# Side-chain swaps in a minibinder against GlcG

The target is the bacterial protein GlcG.

Target sequence: MTFGLATAITIAQETLRHGEHSGAAPLAVTVLDRGGHPIVQLREDGAGFLRTDLATAKAWGALGMGESSAQLAVRAANNPAFFTSLGQVSDGRIALAAGGVLCQDAHGETVGAVGVSGDTADVDQQCAIAAIQAAGLIAVGGPQ

Starting binder sequence: DYYTIVFYLPSDDDDDDDDMELTVVVNPDDDGDDYNSAGTLSDAIKEVFKHFPDVKSYEIFPRR

Structure prediction before any mutation:
């Protein structure tokens, strides 16, 4: 499985399509490669430009910490001192809200991440999960 | 030494100033063993048109 441009575009399209069918507010989606670099960013009309930065930060933090941004948010609620320090160490590059979801291949290898911002954090996450699954990948999202 | 391409796509709304924006990051110096290699700028543009045949316009920005 290659996690390249075609797959990233499919994920971005499916994210917005799921949001539209769910009645979501306008969304921004960022797809990152395994190294945390953007492959594509797709922003609906009406989504503010900060939504793209938030989507990126959700995905980037998930990749950097090895778990979904939803799980990071749960941990931050239980250990705010550590996550305040993490925010400073990362120069504010991590967003601690649901919507950042890891992508894994069939072998369980993390190949990238998807970040979504625009509606509630739960809606953002569900759109990312649905899109990753529609692309034939394993989504690692939500607290377990 | 990478490029950013911003594609302006029609939304379902027919308003004149309502565009979706797709940003694609392309590294043309990559020899294809990276996860996100798109090949050439031409290859990236062709791939986008396969998904969005009604692209309104696009701009290419060298970033490094």
């Amino acid at each position: 499985m290659t996690f390249g441009l075609a797959t990233a575009i499919t994920i971005a399209q499916e994210t917005l399509r799921h949001g539209e069918h769910s009645g979501a507010a306008p969304l921004a989606v960022t797809v990152l490669d395994r190294g945390g670099h953007p492959i594509v960013q797709l922003r609906e009309d009406g989504a503010g430009f900060l939504r793209t930065d938030l989507a990126t930060a959700k995905a980037w933090g998930a990749l950097g910490m090895g778990e979904s941004s939803a799980q990071l948010a749960v941990r931050a609620a239980n250990n705010p001192a550590f996550f305040t320090s993490l925010g400073q160490v990362s120069d504010g590059r991590i967003a601690l809200a649901a919507g950042g979801v890891l992508c894994q291949d069939a072998h369980g290898e993390t190949v990238g991440a998807v970040g979504v911002s625009g509606d509630t954090a739960d809606v953002d996450q569900q759109c990312a999960i649905a899109a990753i699954q529609a692309a034939g990948l394993i989504a690692v999202g939500g607290p377990q | 030494d990478y490029y950013t391409i911003v594609f302006y796509l029609p939304s379902d709304d027919d308003d004149d100033d309502d565009d979706m924006e797709l940003t694609v990051v392309v590294n043309p110096d990559d020899d294809g063993d990276d996860y996100n290699s798109a090949g050439t700028l031409s290859d990236a543009i062709k791939e986008v048109f396969k998904h969005f045949p009604d692209v309104k316009s696009y701009e290419i920005f060298p970033r490094r």

All structures and binding outcomes here are computed predictions, and none has been measured.

## 1. Thr4Glu/Asp18Ser

Incorporating Thr4Glu/Asp18Ser is predicted to boost affinity. Binder loop residue Asp18 sits against target Asp45, and serine replaces this like-charge pairing with a hydrogen bond. That relief probably explains the gain, since position 4, on the binder's first strand, makes no lasting contact before or after. This mutant becomes the baseline.

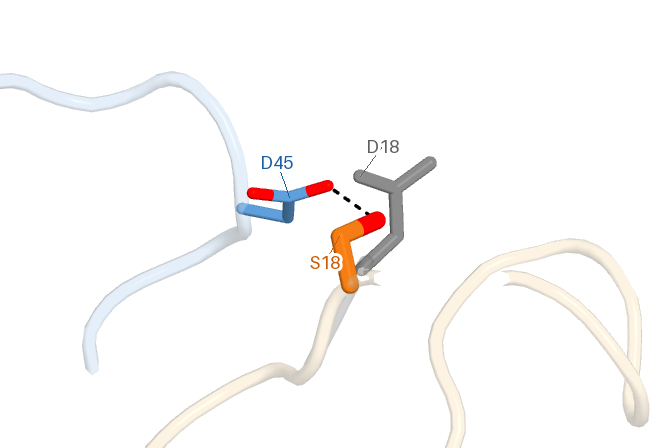
Asp18Ser beside target Asp45, with the old side chain gray, the new one orange and the target blue. Throughout, dashed lines are the polar contacts of just the one model drawn; the description keeps to bonds found in a majority of the models.

## 2. Asn36Asp/His51Asn

With Asn36Asp/His51Asn, the binder is expected to hold the target about as firmly. Binder loop position 36 loses contact with target Asp33. In the binder's helix, Asn51 still rests on target Ile9 but lacks histidine's hydrogen bond to Gln13, suggesting that this bond is dispensable. The baseline stays.

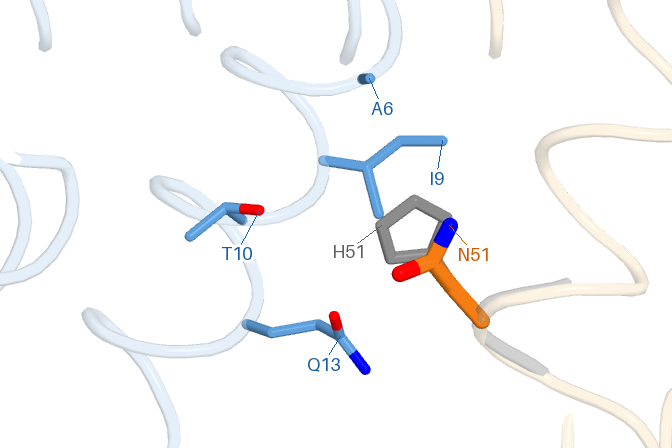
His51Asn near target Ile9 and Gln13.

## 3. Asn36Gly/Ala38Pro

The Asn36Gly/Ala38Pro mutant shows improved predicted binding. Binder Gly36 forms a backbone hydrogen bond to target Asp33, binder Pro38 keeps alanine's contact with target Leu5, and binder Ser37 gains a hydrogen bond to the backbone of target Pro38. Flexible glycine and rigid proline may together shape a better-fitting loop. Both swaps join the baseline.

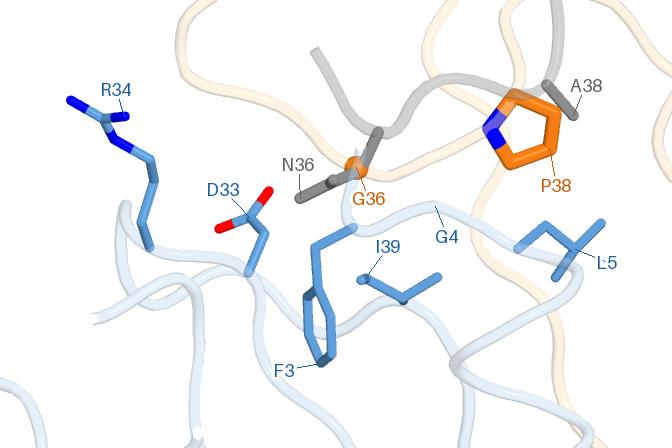
Asn36Gly/Ala38Pro near target Leu5, Asp33 and Arg34.

## 4. Glu21Lys/Leu22Phe

Incorporating Glu21Lys/Leu22Phe is predicted to reduce affinity sharply, and no reliable complex emerges. On the baseline's second strand, Glu21 forms a salt bridge with target Arg43, and Leu22 lies against target Leu42. Charge reversal, added bulk or both could disrupt this strand pairing. Neither swap is kept.

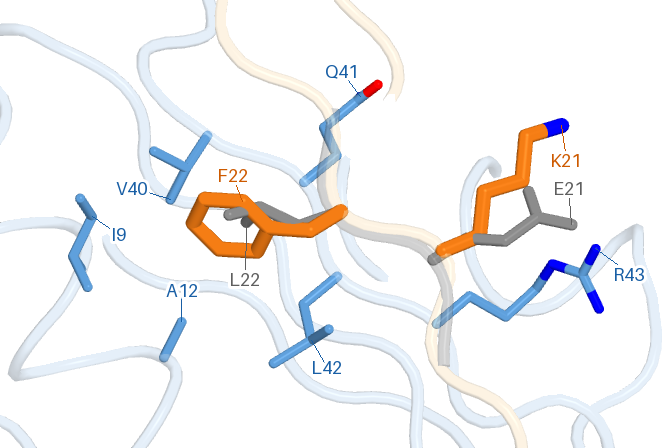
Glu21Lys/Leu22Phe near target Leu42 and Arg43.

## 5. Val24Leu/Asp33Tyr/Gly36Phe

With Val24Leu/Asp33Tyr/Gly36Phe, the modelled binder holds the target far less firmly. Binder strand residue 24 shifts from target Leu5 to Val40, and neither new aromatic in the loop finds a steady partner. The hydrogen bonds from binder positions 36 and 37 disappear, as do contacts of binder Pro38 with target Leu5 and binder Phe52 with target Ile9. The baseline stays.

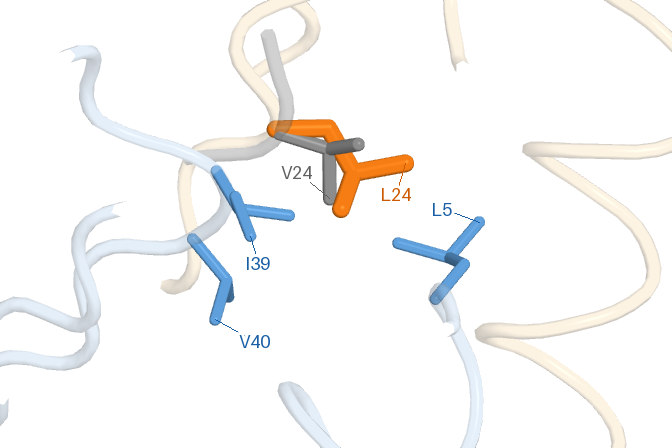
Val24Leu among target Leu5, Ile39 and Val40.

## 6. Met20His/Pro38Leu

The Met20His/Pro38Leu mutant shows reduced predicted binding. On the binder's second strand, His20 retains contact with target Glu44 and adds a hydrogen bond to the Asp45 backbone. However, binder Leu38 leaves target Leu5, and binder Ser37 loses its hydrogen bond. The loop's losses may outweigh the strand's gain, and both swaps are dropped.

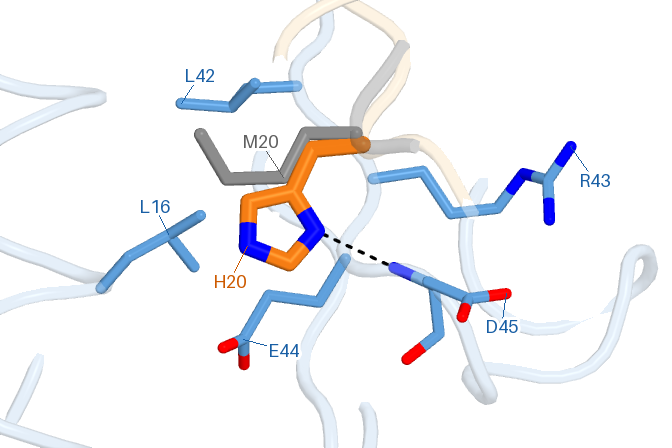
Met20His near target Glu44 and Asp45.

## 7. Asp19Val/Asp33Pro/Ser37Gly

Incorporating Asp19Val/Asp33Pro/Ser37Gly is predicted to raise affinity. The contacts do not readily explain this: binder positions 19 and 37 lose hydrogen bonds to target Asp45 and Pro38, and binder position 33 stops grazing target Arg34. Binder Leu22 does gain contact with target Val40, and removing a negative charge near target Asp45 may help. All three swaps enter the baseline.

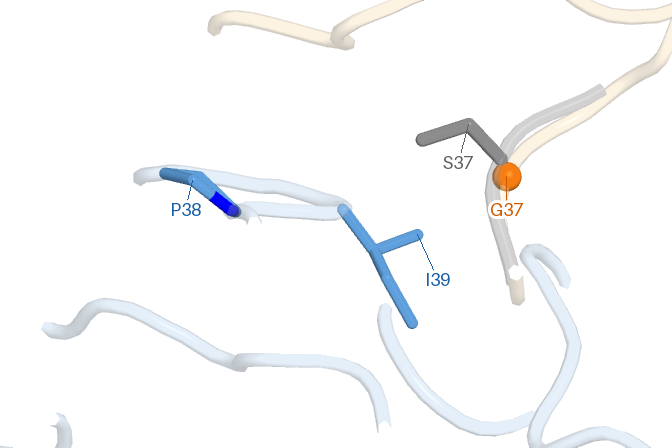
Ser37Gly beside target Pro38 and Ile39.

## 8. Met20Ile/Lys46Ala

With Met20Ile/Lys46Ala, the binder is expected to hold the target less firmly. Branched isoleucine at binder position 20 contacts target Leu42 instead of Glu44. Binder helix position 46 has no steady target contact either way, although an indirect effect remains possible. Neither swap is kept.

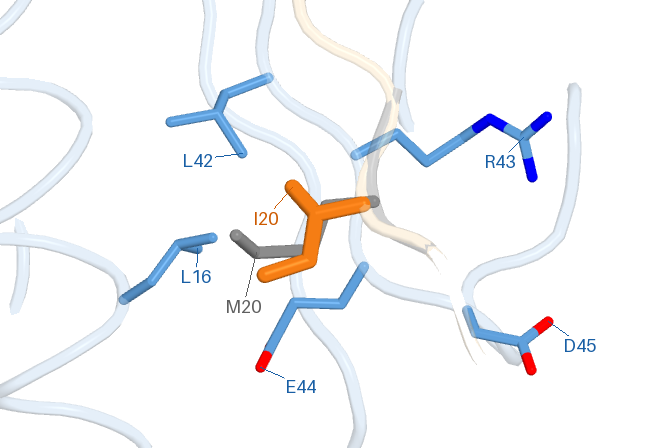
Met20Ile near target Leu42 and Glu44.

## 9. Asp12Lys/Met20Ile/Gly32Asp

The Asp12Lys/Met20Ile/Gly32Asp mutant shows weaker computed binding. Binder Ile20 again trades target Glu44 for Leu42. In the binder's loops, Lys12 newly reaches target Glu20 and Asp32 brushes target His37, but these additions bring no net benefit. The baseline stays.

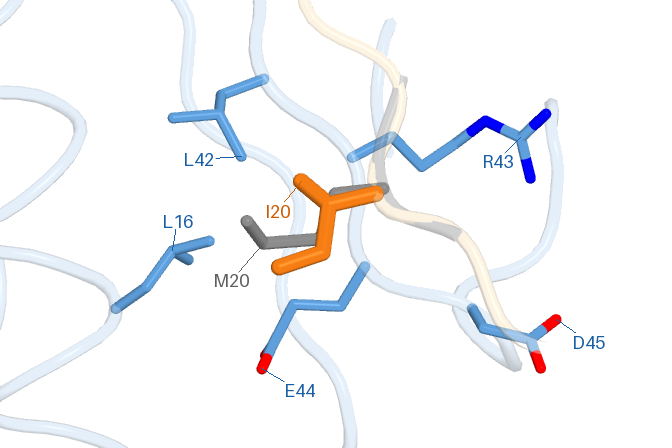
Met20Ile with target Leu16, Leu42 and Glu44.

## 10. Glu21Phe/Gly36Asn

Incorporating Glu21Phe/Gly36Asn is predicted to reduce affinity. Binder Phe21 preserves the backbone pairing with target Arg43 but cannot form the salt bridge, and binder Ser18 loses its hydrogen bond to target Asp45. Binder Asn36 keeps the backbone bond to target Asp33 and adds contact with Phe3, apparently without compensating. Both swaps are dropped.

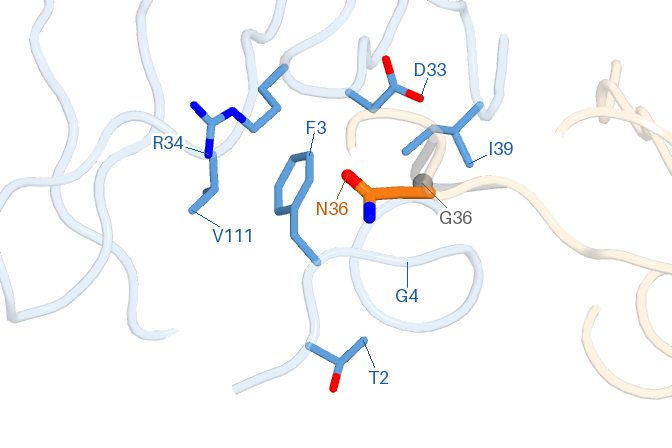
Gly36Asn near target Phe3 and Asp33.

## 11. Glu21Arg/Gly36Asp

With Glu21Arg/Gly36Asp, the modelled binder holds the target less firmly. Both positions retain their backbone hydrogen bonds, but binder Arg21 now lies near target Arg43, and binder Asp36 near target Asp33. Like-charge repulsion and the lost salt bridge are plausible causes. The baseline stays.

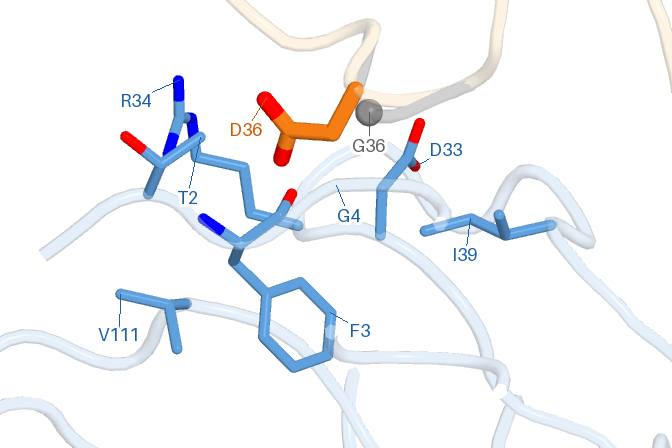
Gly36Asp near target Phe3, Asp33 and Arg34.

## 12. Val24Leu/Glu47Gln

The Val24Leu/Glu47Gln mutant shows greatly reduced predicted binding. Binder Leu24 touches target Val40 as well as Leu5, while binder helix residue 47 keeps target Leu5 but loses Ala6. Farther away, binder Asp34 loses a salt bridge to target Arg34, and binder Gly36 its bond to target Asp33. The larger leucine may shift how the binder sits. Neither swap is kept.

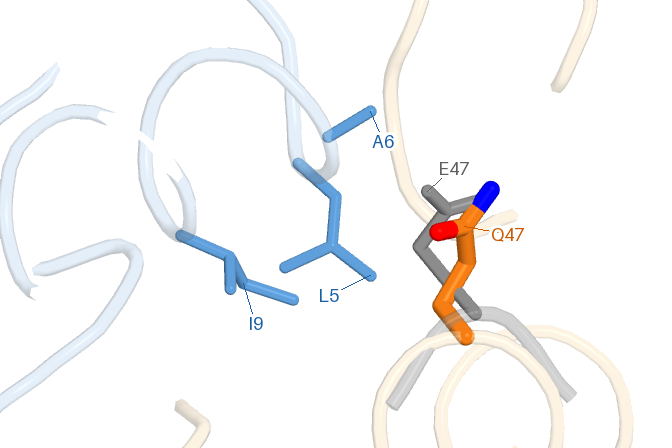
Glu47Gln beside target Leu5, Ala6 and Ile9.

## 13. Ser11Ala/Glu21Pro/Leu22Gln

Incorporating Ser11Ala/Glu21Pro/Leu22Gln is predicted to cut affinity severely, leaving the binder's placement uncertain. Proline lacks both the amide hydrogen for strand pairing and the charge that complements target Arg43. Glutamine puts a polar group where leucine meets target Val40 and Leu42. Binder loop residue Ser11 only grazes target Asp45 and probably matters less. The baseline stays.

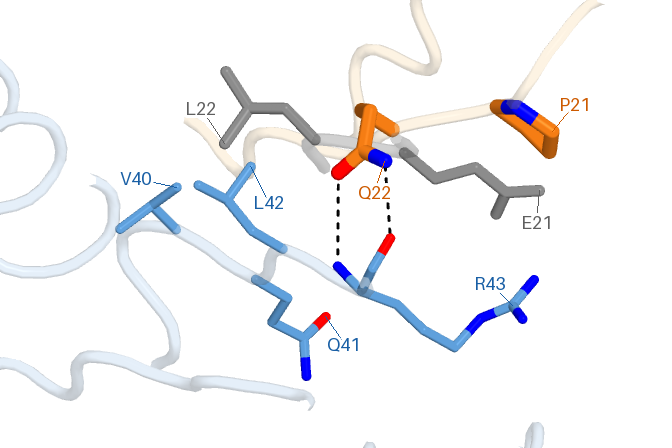
Glu21Pro/Leu22Gln along target Val40 to Arg43.

## 14. Glu21Gln/Ala44Ile

With Glu21Gln/Ala44Ile, the binder is expected to hold the target far less firmly. Binder Gln21 keeps the backbone pairing with target Arg43 but replaces the salt bridge with a hydrogen bond. In the binder's helix, Ile44 presses on target Leu5, which alanine only skims. This bulk may displace the binder, whose Asp34 and Gly36 lose their links to target Arg34 and Asp33. Both swaps are dropped.

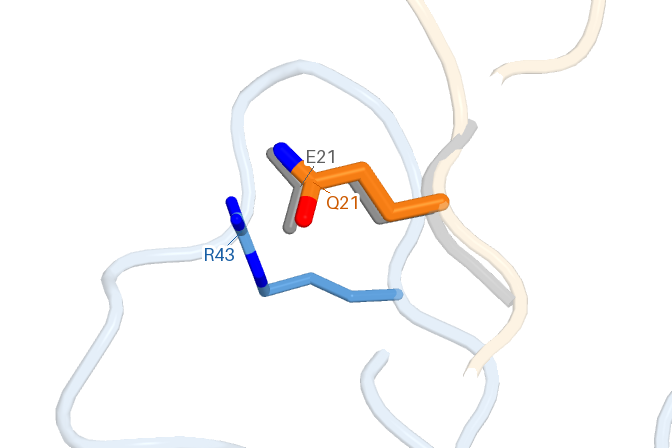
Glu21Gln opposite target Arg43.

## 15. Ala44Asp/Phe52Leu

The Ala44Asp/Phe52Leu mutant shows much weaker computed binding and yields no dependable bound structure. Judging from the baseline, aspartate would bring a charge next to hydrophobic target Leu5, while leucine removes the binder ring that covers target Ile9 and Gln13. Either could be responsible, and neither is kept.

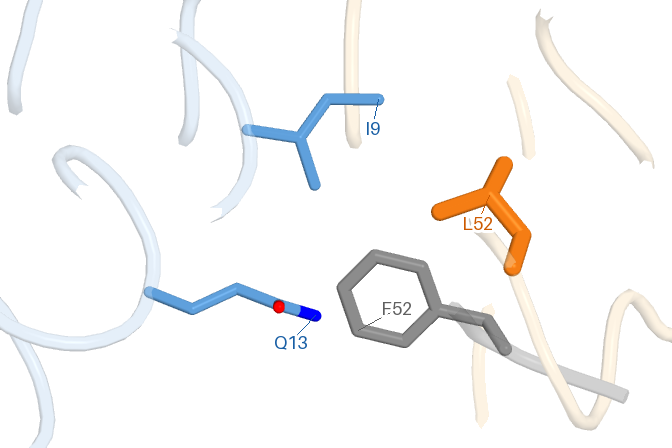
Phe52Leu beside target Ile9 and Gln13.

## 16. Tyr8Arg/Asp16Pro/Met20Ile

Incorporating Tyr8Arg/Asp16Pro/Met20Ile is predicted to leave affinity about the same. Binder positions 8 (first strand) and 16 (loop) make no lasting contact before or after. Binder Ile20 leaves target Glu44 for Leu42 but this time also reaches Leu16, and binder Val19 gains a backbone bond with target Asp45. These additions may offset the loss seen in the earlier Met20Ile mutants. The baseline stays.

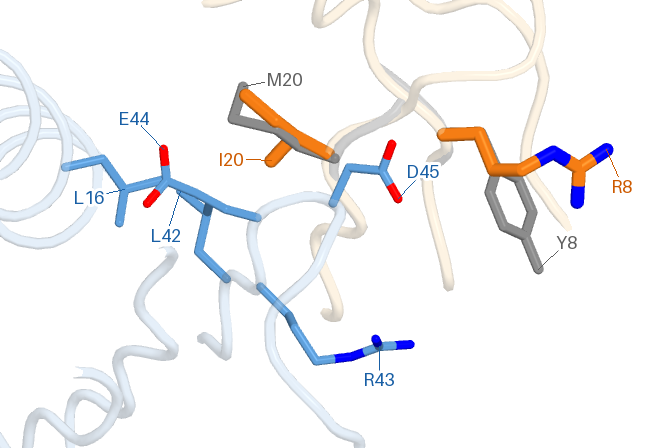
Tyr8Arg/Met20Ile with target Leu16, Leu42 and Glu44.

## 17. Leu22Pro/Ala44Met/Glu47Asp

With Leu22Pro/Ala44Met/Glu47Asp, the binder is predicted to hold the target far less firmly and cannot be placed reliably. Proline probably distorts the binder strand facing target Val40 and Leu42. In the binder's helix, Met44 may crowd target Leu5, and the shorter Asp47 may fall short of target Leu5 and Ala6. None of the swaps is kept.

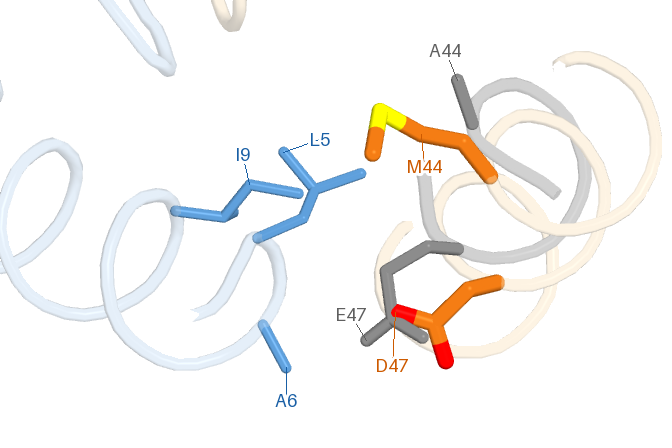
Ala44Met/Glu47Asp laid onto the baseline's pose, near target Leu5, Ala6 and Ile9.

## What the predictions favor

The best design is mutant 7, which carries Thr4Glu/Asp18Ser/Asp19Val/Asp33Pro/Asn36Gly/Ser37Gly/Ala38Pro relative to the starting binder and is predicted to bind far better.

Its sequence: DYYEIVFYLPSDDDDDDSVMELTVVVNPDDDGPDYGGPGTLSDAIKEVFKHFPDVKSYEIFPRR

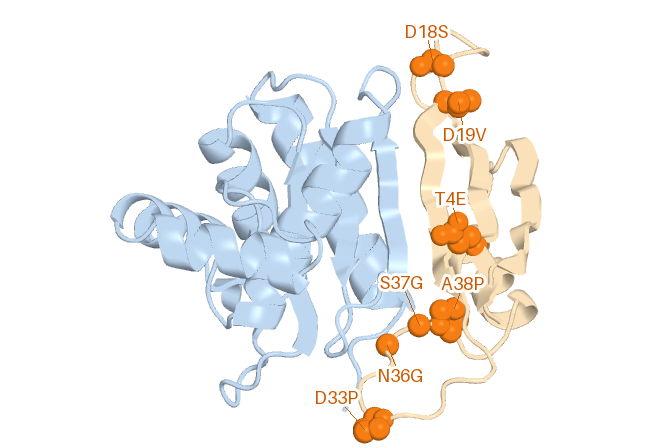
The whole complex, with the target pale blue, the binder pale orange and side chains that differ from the start as orange spheres.

The predictions favor a binder strand whose residues 21, 23 and 25 pair through the backbone with target Arg43, Gln41 and Ile39. Its preferred side chains are glutamate at 21 for the salt bridge, leucine at 22 against target Val40 and Leu42, compact valine at 24 against target Leu5 and, less strictly, methionine at 20. Just before this strand, neutral Ser18 appears to suit target Asp45.

The target helix bearing Leu5, Ala6, Ile9 and Gln13 is covered by binder Pro38, Glu47, His51 and aromatic Phe52, with small alanine favored at 44 and asparagine apparently tolerated at 51. In the binder's loop, acidic Asp34 and flexible Gly36 engage target Arg34 and Asp33.

Because every mutant combines swaps, these individual preferences are inferences. Taken together, the predictions argue against like charges near target Arg43 or Asp45, proline within the paired strand, extra bulk at binder positions 24 and 44, and charge at 44.